The target is an ETS domain-containing protein, a member of a family of DNA-binding transcription factors, and the sequence used here may be only one domain of it.

Target sequence: NGPIQLWQFLLDLLMNPNYCHVIAWTGDGWEFKLINPDKVAELWGRQKCKPKMNYEKLSRGLRYYYDKKIIIKTAGKRYVYRFICDMKQLVMSDSPSEL

The site spans a helical surface and an adjoining strand that leads into the C-terminal tail. The binder is a nanobody, numbered sequentially along its chain rather than by an antibody scheme.

Starting nanobody: EVQLVESGGGVVQPGGSLRLSCAASGFTSGFSWMYWYRQAAGIERELIASIDSFGVKNYVDSVKGRFTISRDNSENTMYLQMNSLRAEDTGLYYCAKYDITNTDGDKTTITLRVVWGQGTLVTVSS

The two are predicted to dock like this:
Amino acid sequence: NGPIQLWQFLLDLLMNPNYCHVIAWTGDGWEFKLINPDKVAELWGRQKCKPKMNYEKLSRGLRYYYDKKIIIKTAGKRYVYRFICDMKQLVMSDSPSEL
Amino acid sequence: EVQLVESGGGVVQPGGSLRLSCAASGFTSGFSWMYWYRQAAGIERELIASIDSFGVKNYVDSVKGRFTISRDNSENTMYLQMNSLRAEDTGLYYCAKYDITNTDGDKTTITLRVVWGQGTLVTVSS
């Protein structure tokens, strides 16, 4: 219920198949690529009511997560990052499962 | 406790209309994309419409122009207005939403969960 954090916003985009042309999992664990970094930053700016948001500012926000061990940048790959925290995925299908 | 509750299904003649509702409660995420799926007999559940927190709407071709998704963020409720209904629209209609939570301990844990409603039945028959 608190204000959305950047890592939550990125996950929400990654989970929405309508945004696969903007941000997508690379297929290597929890690694993802900002396919269109300017569009991701624009959407983030809309979420935070910050119309001057851009990728350089967004990327500084991502660097904050390195010390928190939530996200790191993949070395040698442009716009590629990885969730490095513990990630649990629970699927509630026709027979819901609970945590 | 997270919960999605669909309502508004029923029996209607071809060419008729129905309005489905999906009420969301208990979600801890402040950001919410919501989806409508349907499942006809013998067919896998299919995504038919989505609406994101920015109001961007998407539809599959088979419902485009006939169905309208909308949401009321103040009520945390999503709607599906279904017009010009056809027999092939018959099925169970589900809403879905991601629930993303985190806990901090020795290390941060992020839990992703897809939450489904129980569905509301739409029957289109003459």
């Amino acid at each position: 219920n608190g204000p959305i954090q950047l890592w939550q916003f990125l996950l929400d985009l990654l989970m929405n198949p309508n945004y696969c042309h903007v941000i997508a999992w690379t297929g290597d664990g929890w690694e993802f690529k900002l396919i269109n970094p300017d569009k991701v930053a624009e959407l983030w700016g809309r979420q935070k009511c910050k119309p001057k948001m851009n990728y350089e500012k967004l990327s500084r926000g991502l660097r904050y997560y390195y010390d928190k061990k939530i996200i790191i940048k993949t070395a040698g790959k442009r716009y590629v990052y990885r969730f490095i925290c513990d990630m649990k995925q629970l699927v509630m299908s026709d027979s819901p499962s609970e945590l | 406790e997270v919960q999605l509750v669909e309502s508004g299904g029923g029996v209607v003649q071809p060419g008729g209309s129905l309005r489905l509702s999906c009420a969301a409660s208990g979600f801890t995420s402040g950001f919410s994309w919501m989806y409508w799926y349907r499942q006809a007999a013998g067919i896998e559940r299919e995504l038919i419409a989505s609406i994101d927190s920015f109001g961007v709407k998407n539809y599959v071709d088979s419902v485009k122009g006939r169905f309208t998704i909308s949401r009321d963020n103040s009520e945390n409720t999503m709607y599906l207005q279904m017009n010009s209904l056809r027999a092939e629209d018959t099925g169970l209609y589900y809403c879905a939403k991601y629930d993303i939570t985190n806990t901090d301990g020795d290390k941060t844990t992020i839990t992703l969960r897809v939450v489904w409603g129980q569905g509301t039945l739409v029957t289109v028959s003459s």

All structures and binding changes here are computed, not measured, and reflect how a model judges each variant's interface.

At the outset, CDR1 and CDR2 lie against target residues including Asp12, Asn16, Asn18, Tyr19 and Gln47. The long CDR3 covers the target's Trp7, Leu11 and Met15 and pairs, backbone to backbone, with its Asp86, Lys88 and Leu90. Each candidate is made from and compared with the reference, the best design so far, initially the starting nanobody.

V56M+T109M is predicted to be strongly damaging. In the reference, Val56 of CDR2 only grazes target Tyr19, while Thr109 of CDR3 rests against target Asp86 and Lys88. The candidate cannot be placed reliably on the target. Losing a β-branched threonine may unsettle the paired strand, but the two mutations cannot be judged separately.

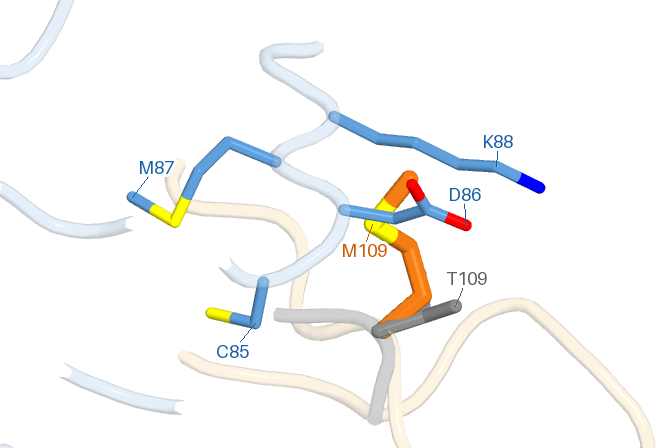
T109M laid onto the reference pose near target Asp86 and Lys88, with the old side chain gray, the new one orange and target residues blue. Here and below, any dashes link polar atoms that lie close in one sampled model; the text follows the consensus of the predictions, so the two can differ.

T109R alone is also predicted to be strongly damaging, and again no dependable binding mode emerges. Arginine might pair with target Asp86, but it would also bring positive charge near target Lys88. Both replacements at binder position 109 are long and flexible, which suggests that a short, strand-favoring residue suits it better.

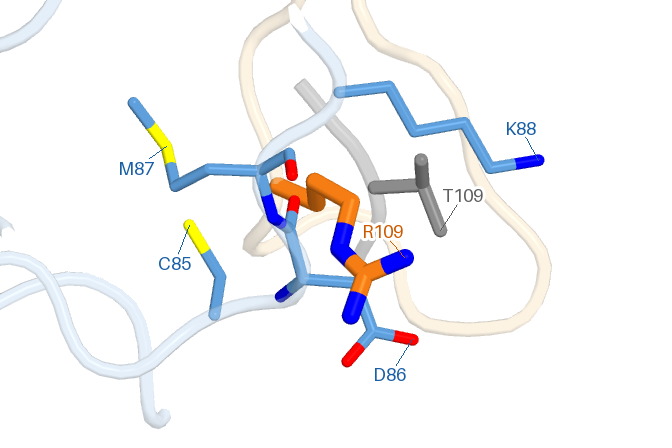
T109R laid onto the reference pose beside target Cys85 through Lys88.

In CDR1, S29I is predicted to be damaging. Binder Ser29 makes only glancing contact with target Asp12, and the candidate's placement is uncertain, so the contacts do not explain the loss.

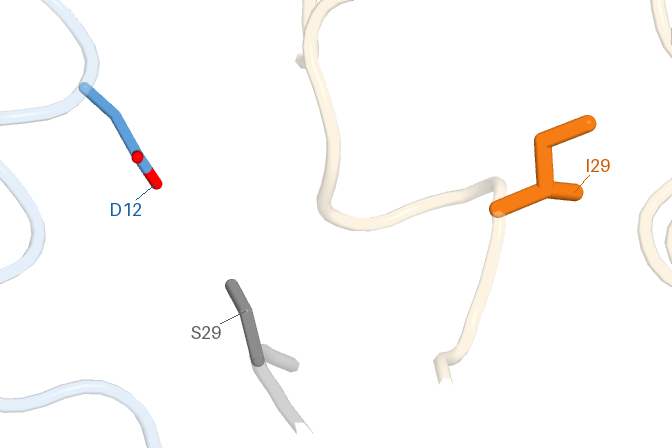
S29I overlaid on the reference pose near target Asp12.

The prediction for R113M, in CDR3, is likewise damaging. Binder Arg113 lies against target Leu90 and Met92, neighbors that would seem to suit methionine, yet the candidate has no well-defined bound arrangement. Arginine may serve by offering them its aliphatic stem while its charged tip stays in water.

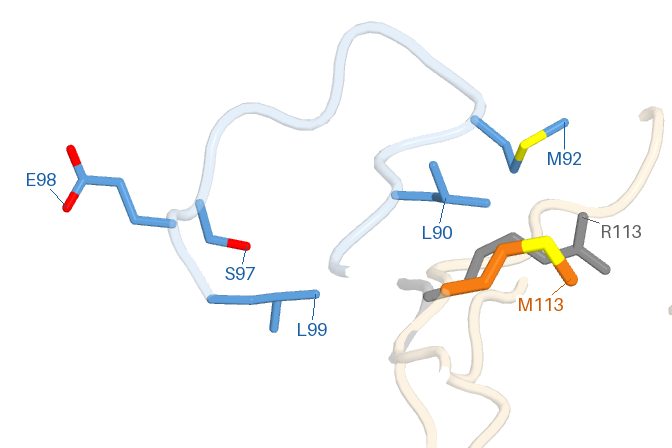
R113M with target Leu90, Met92 and Ser97 through Leu99.

W33I is predicted to be strongly advantageous and becomes the reference. Trp33 of CDR1 leans on target Asp12, Asn16 and Tyr19. Isoleucine keeps the Asn16 contact and forms a backbone hydrogen bond to Asp12. Binder Asp52 also gains a hydrogen bond to target Asn16, while binder Ile100 loses contact with Asp12. The smaller side chain plausibly lets the surrounding polar groups approach their partners.

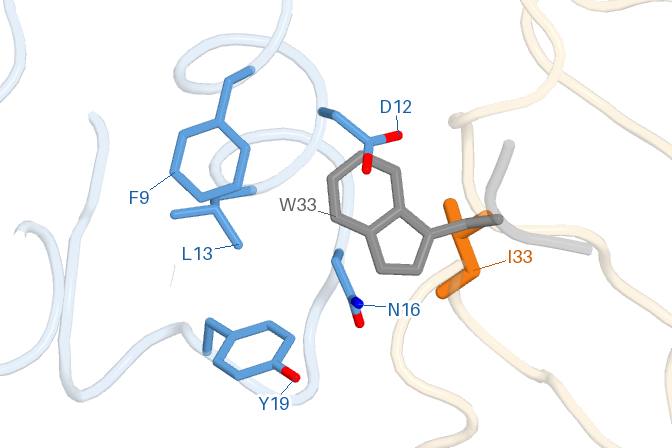
W33I among target Phe9, Asp12, Leu13, Asn16 and Tyr19.

T28H+T108Q is predicted to be damaging. In CDR1, histidine gives up a faint contact with target Asn1. In CDR3, glutamine preserves the backbone hydrogen bond to target Asp86 but loses threonine's packing against target Ile70 and Cys85. That packing is a plausible source of the cost, although neither mutation is tested alone.

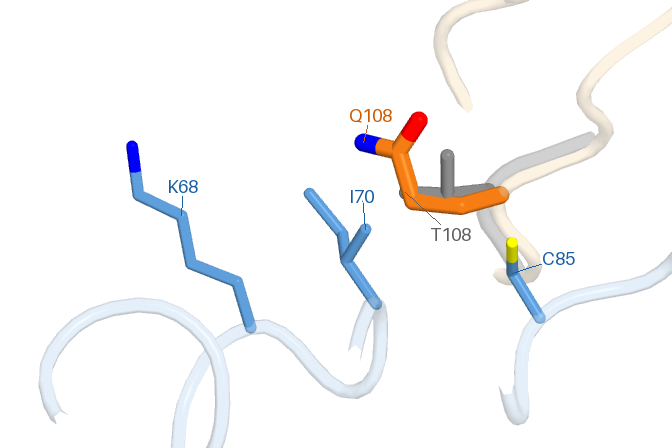
T108Q with target Lys68, Ile70 and Cys85.

A strongly damaging effect is predicted for I110W+R113Y. Binder Ile110 occupies a hydrophobic patch formed by target Trp7, Phe83, Cys85 and Met87, while its backbone bonds to target Asp86 and Lys88. Binder Arg113 rests on target Leu90. With both aromatic replacements, the model finds no convincing complex. Tryptophan may overfill the patch, but the tyrosine could also contribute.

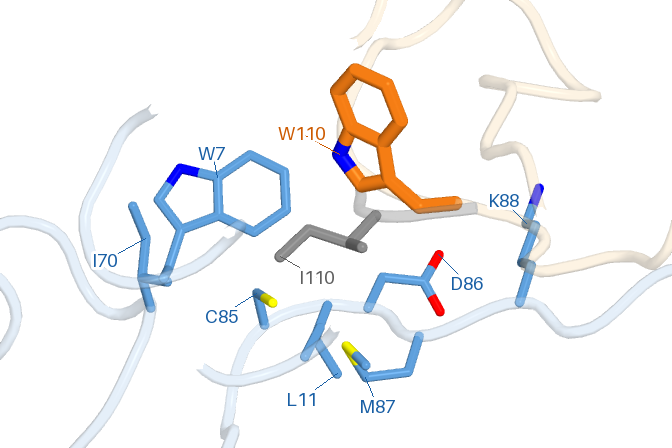
I110W laid onto the reference pose among target Trp7, Leu11, Ile70, Cys85 and Met87.

On its own, I110N is predicted to be strongly damaging, and it too leaves the binding mode unresolved. Asparagine is close to isoleucine in size, so polarity is the likelier problem: an amide in this hydrophobic patch would shed water with few hydrogen bonds in return.

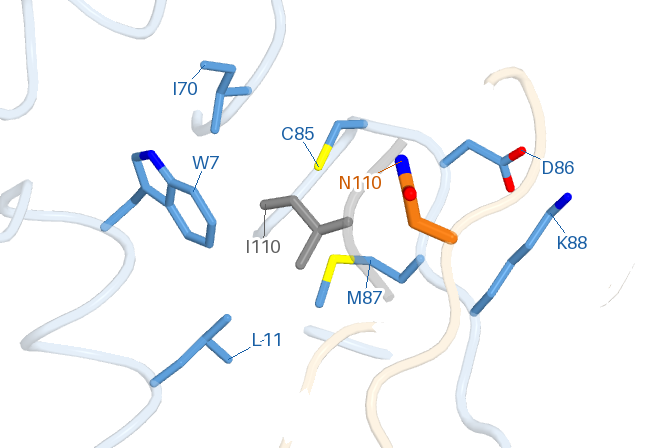
I110N overlaid on the reference pose with target Trp7, Leu11, Ile70, Cys85 and Met87.

S32G is predicted to be tolerated, with essentially no change, and is not carried forward. Serine and glycine at this CDR1 position both merely brush target Asp12, suggesting that the hydroxyl contributes little. An added contact between binder Phe31 and target Phe9 brings no evident benefit.

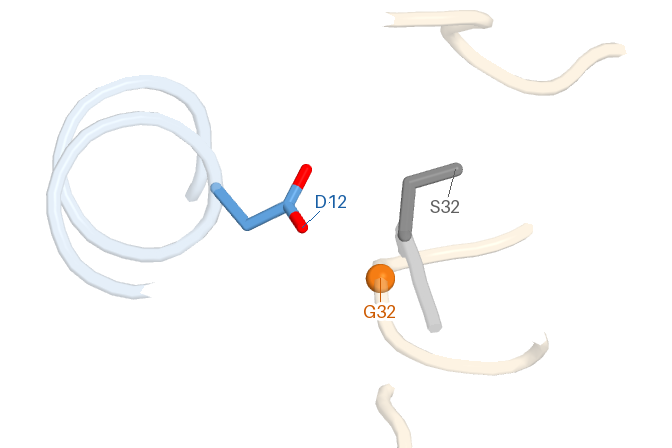
S32G beside target Asp12.

Together, S50T+V115K are predicted to be strongly damaging. Neither original residue engages the target consistently in the reference. Thr50 in CDR2 now hydrogen-bonds to target Asn18, and Lys115 in CDR3 just reaches target Leu99. These contacts do not account for the loss, and they show that an extra hydrogen bond need not mean a better design.

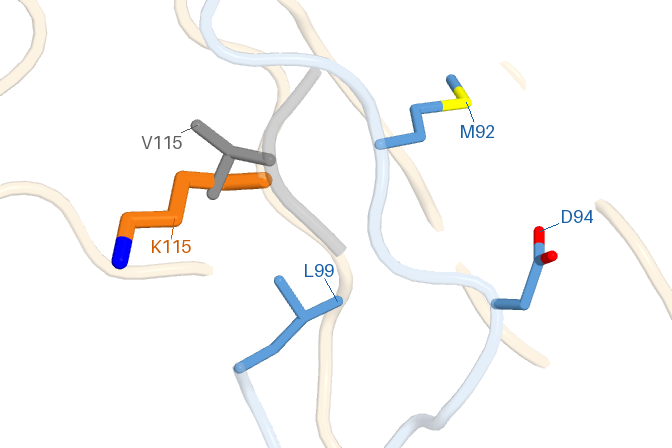
V115K with target Met92, Asp94 and Leu99.

F31R+T111V is predicted to be strongly damaging as well. Phe31 of CDR1 sits against target Ile4 and Gln47, whereas arginine finds no lasting partner. Binder Val111 retains threonine's contact with target Leu90, and its neighbors gain contacts with target Leu11 and Gln89. The pattern points toward loss of the aromatic ring, without isolating it.

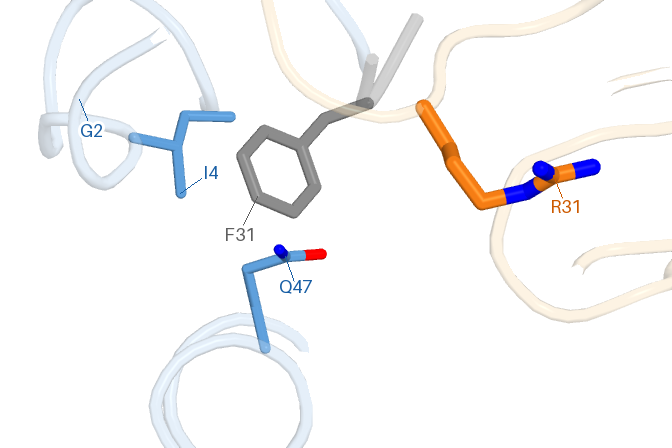
F31R near target Gly2, Ile4 and Gln47.

K57T+L112I is predicted to be advantageous, and both mutations enter the reference. Position 57 of CDR2 has no stable target contact before or after. In CDR3, Ile112 keeps leucine's packing against target Leu11 and Met15 and its backbone bonds to Lys88 and Leu90, and also reaches target Trp30 and Gln89. Binder Thr109 gains a hydrogen bond to target Asp86. A β-branched side chain may suit both the strand and this hydrophobic surface, though K57T could share the credit.

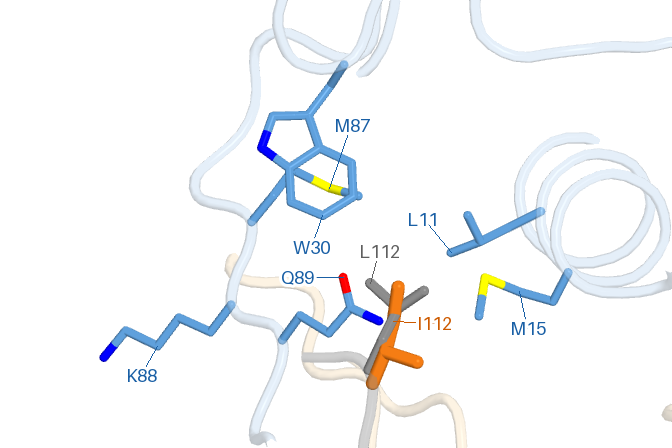
L112I among target Leu11, Met15, Trp30 and Met87 through Gln89.

In CDR2, N58T is predicted to be tolerated, leaving the reference as it is. The shorter threonine hardly reaches target Asn18, to which asparagine hydrogen-bonds, and binder Asp52 also loses its bond to that residue. These bonds appear dispensable, perhaps because water readily replaces them.

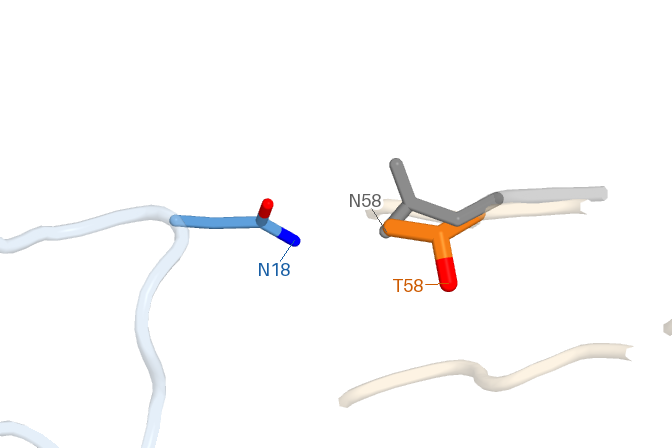
N58T beside target Asn18.

For I33N+T111S, the predicted effect is damaging. Binder Asn33 stays against target Asn16 and adds a hydrogen bond to it, but binder Ser111 loses threonine's contact with target Leu90 and only skims Lys88. Target Asp86 gains a salt bridge with binder Lys107 and loses its bond to binder Thr109, and the bond from binder Asp52 to target Asn18 disappears. The new polar interactions apparently fail to repay the losses.

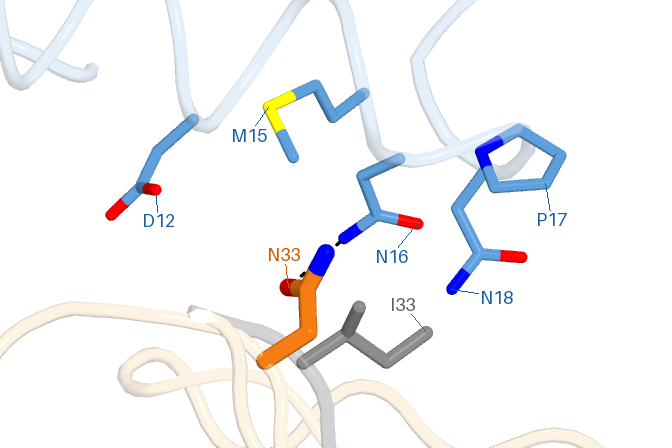
I33N with target Asp12 and Met15 through Asn18.

G30N+N102R is predicted to be advantageous, and the pair is carried forward. Position 30 of CDR1 remains without a steady partner, and Arg102 of CDR3 lies against target Trp7, as asparagine does. The new contacts arise elsewhere: binder Tyr37 and Ala96 meet target Leu99, and binder Tyr98 hydrogen-bonds to its backbone. A cation–π interaction with the tryptophan and a better-seated target tail are possible explanations, but neither mutation can be credited alone.

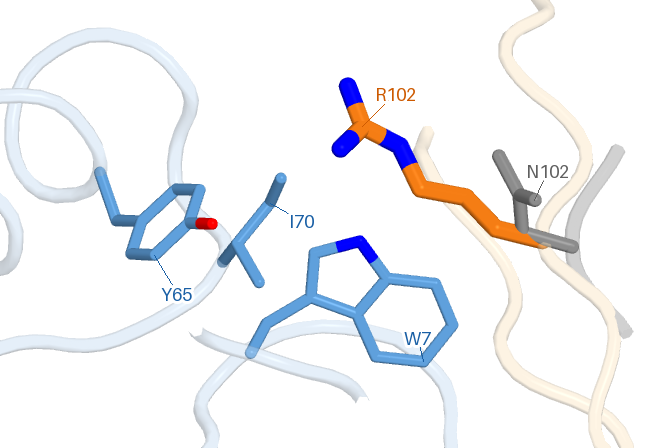
N102R with target Trp7, Tyr65 and Ile70.

T28P is predicted to be damaging. Thr28 of CDR1 lightly touches target Asn1, Gly2 and Gln8, and proline still grazes the first two. Farther away, target Leu99 loses its contacts with binder Tyr35 and Ala96 and its hydrogen bond with binder Tyr98, although binder Ile100 gains target Met15. Proline's restricted backbone may alter the loop in a way that spreads across the interface.

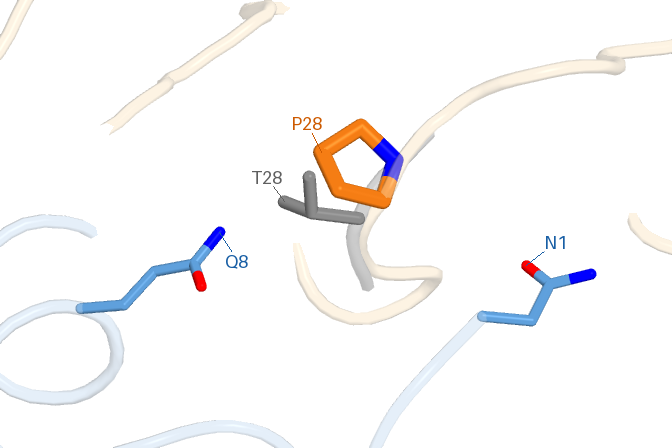
T28P near target Asn1 and Gln8.

A damaging outcome is also predicted for S32N+V114Y. Binder Asn32 meets target Asp12 more fully than serine does. In CDR3, Tyr114 trades valine's packing against target Ser97 and Leu99 for backbone bonds with target Leu90 and Met92. Binder Phe31 loses target Phe9 and Asp12, binder Phe54 picks up Phe9, and binder Tyr35 loses Leu99. The extended pairing may cost more in packing than it returns.

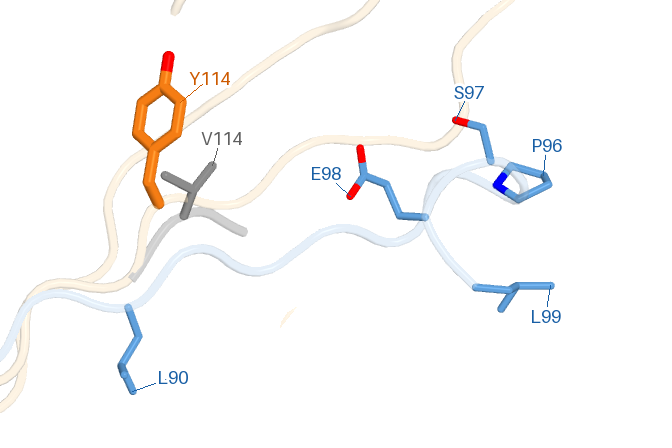
V114Y with target Leu90 and Pro96 through Leu99.

I100R is predicted to be strongly damaging. Ile100 of CDR3 bridges target Trp7 and Leu11. Arginine keeps Leu11 and forms a salt bridge with target Asp12, but leaves Trp7, while binder Ala96 and Trp116 both lose target Leu99. A complementary charge seems a poor substitute for hydrophobic fit here.

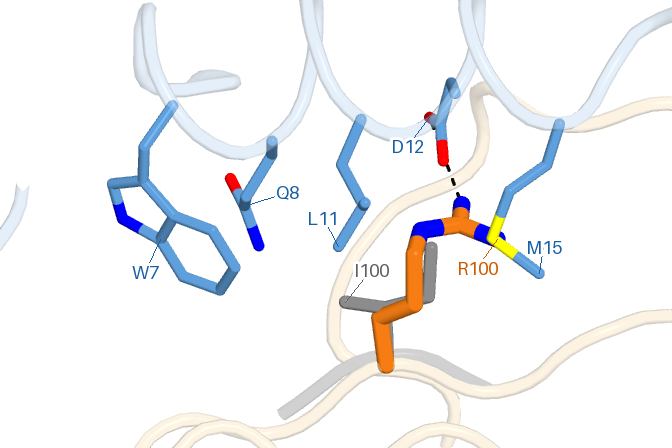
I100R among target Trp7, Gln8, Leu11, Asp12 and Met15.

S29I+Y98A is predicted to be strongly damaging. Binder Ile29 loses serine's light contacts near the target's N-terminus. Ala98 in CDR3 still touches target Met15 but lacks tyrosine's packing and hydrogen bond with target Leu99. The nanobody shifts, its Phe31 leaving target Ile4, Phe9 and Asp12 as its Phe54 gains Phe9. Removing the tyrosine plausibly loosens the tail, but S29I is itself unfavorable in the starting design and may share the blame.

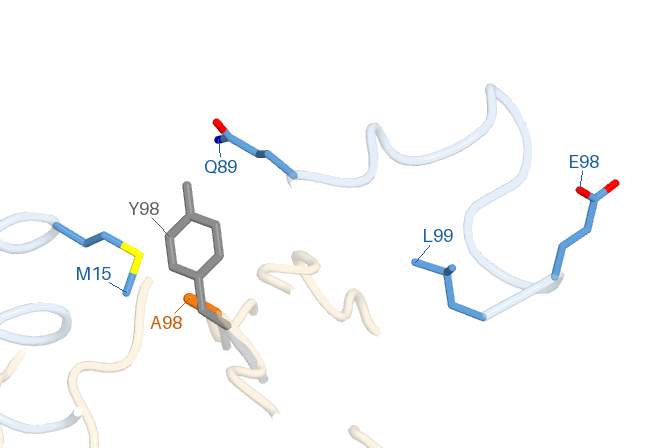
Y98A with target Met15, Gln89, Glu98 and Leu99.

The best design of the series carries G30N+W33I+K57T+N102R+L112I. It ranks far above the start in predicted binding, and its interface is modelled with confidence.

Final nanobody: EVQLVESGGGVVQPGGSLRLSCAASGFTSNFSIMYWYRQAAGIERELIASIDSFGVTNYVDSVKGRFTISRDNSENTMYLQMNSLRAEDTGLYYCAKYDITRTDGDKTTITIRVVWGQGTLVTVSS

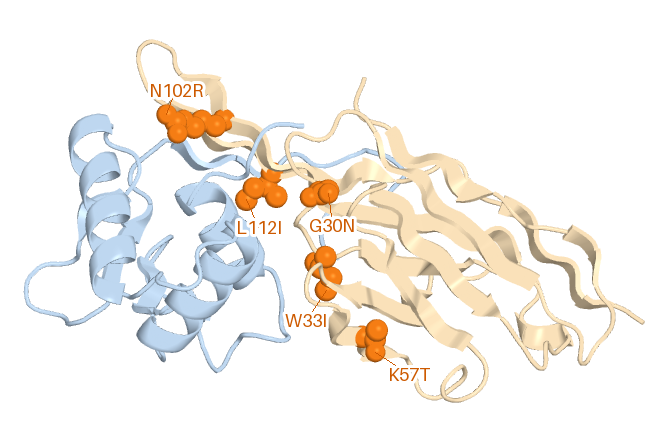
The whole final complex, with the target pale blue, the binder pale orange and the side chains that differ from the start as orange spheres.

The predictions favor a binder whose CDR3 runs as a strand along target Asp86 to Leu90 and carries compact, β-branched side chains: threonine at 108, 109 and 111, and isoleucine at 110 and 112. Together with binder Ile100, those isoleucines cover the hydrophobic surface around target Trp7, Leu11, Met15 and Met87. Binder Arg102 lies on target Trp7 and binder Arg113 on target Leu90, while the binder's Tyr35, Tyr37, Ala96, Tyr98, Val114 and Trp116 gather around the terminal Leu99. On the helical side, the favored binder presents aromatic rings at 31 and 54, a medium-sized aliphatic residue at 33, and Asp52 as hydrogen-bond partner for target Asn16, Asn18 and Tyr19. Some of these preferences rest only on paired mutations or modelled contacts.

Binder positions 32 and 58 each accept a smaller residue. The predictions disfavor long side chains at 109, a polar or possibly an oversized one at 110, tryptophan at 33, proline at 28 and isoleucine at 29. More generally, they disfavor giving up hydrophobic packing to gain a salt bridge or hydrogen bond.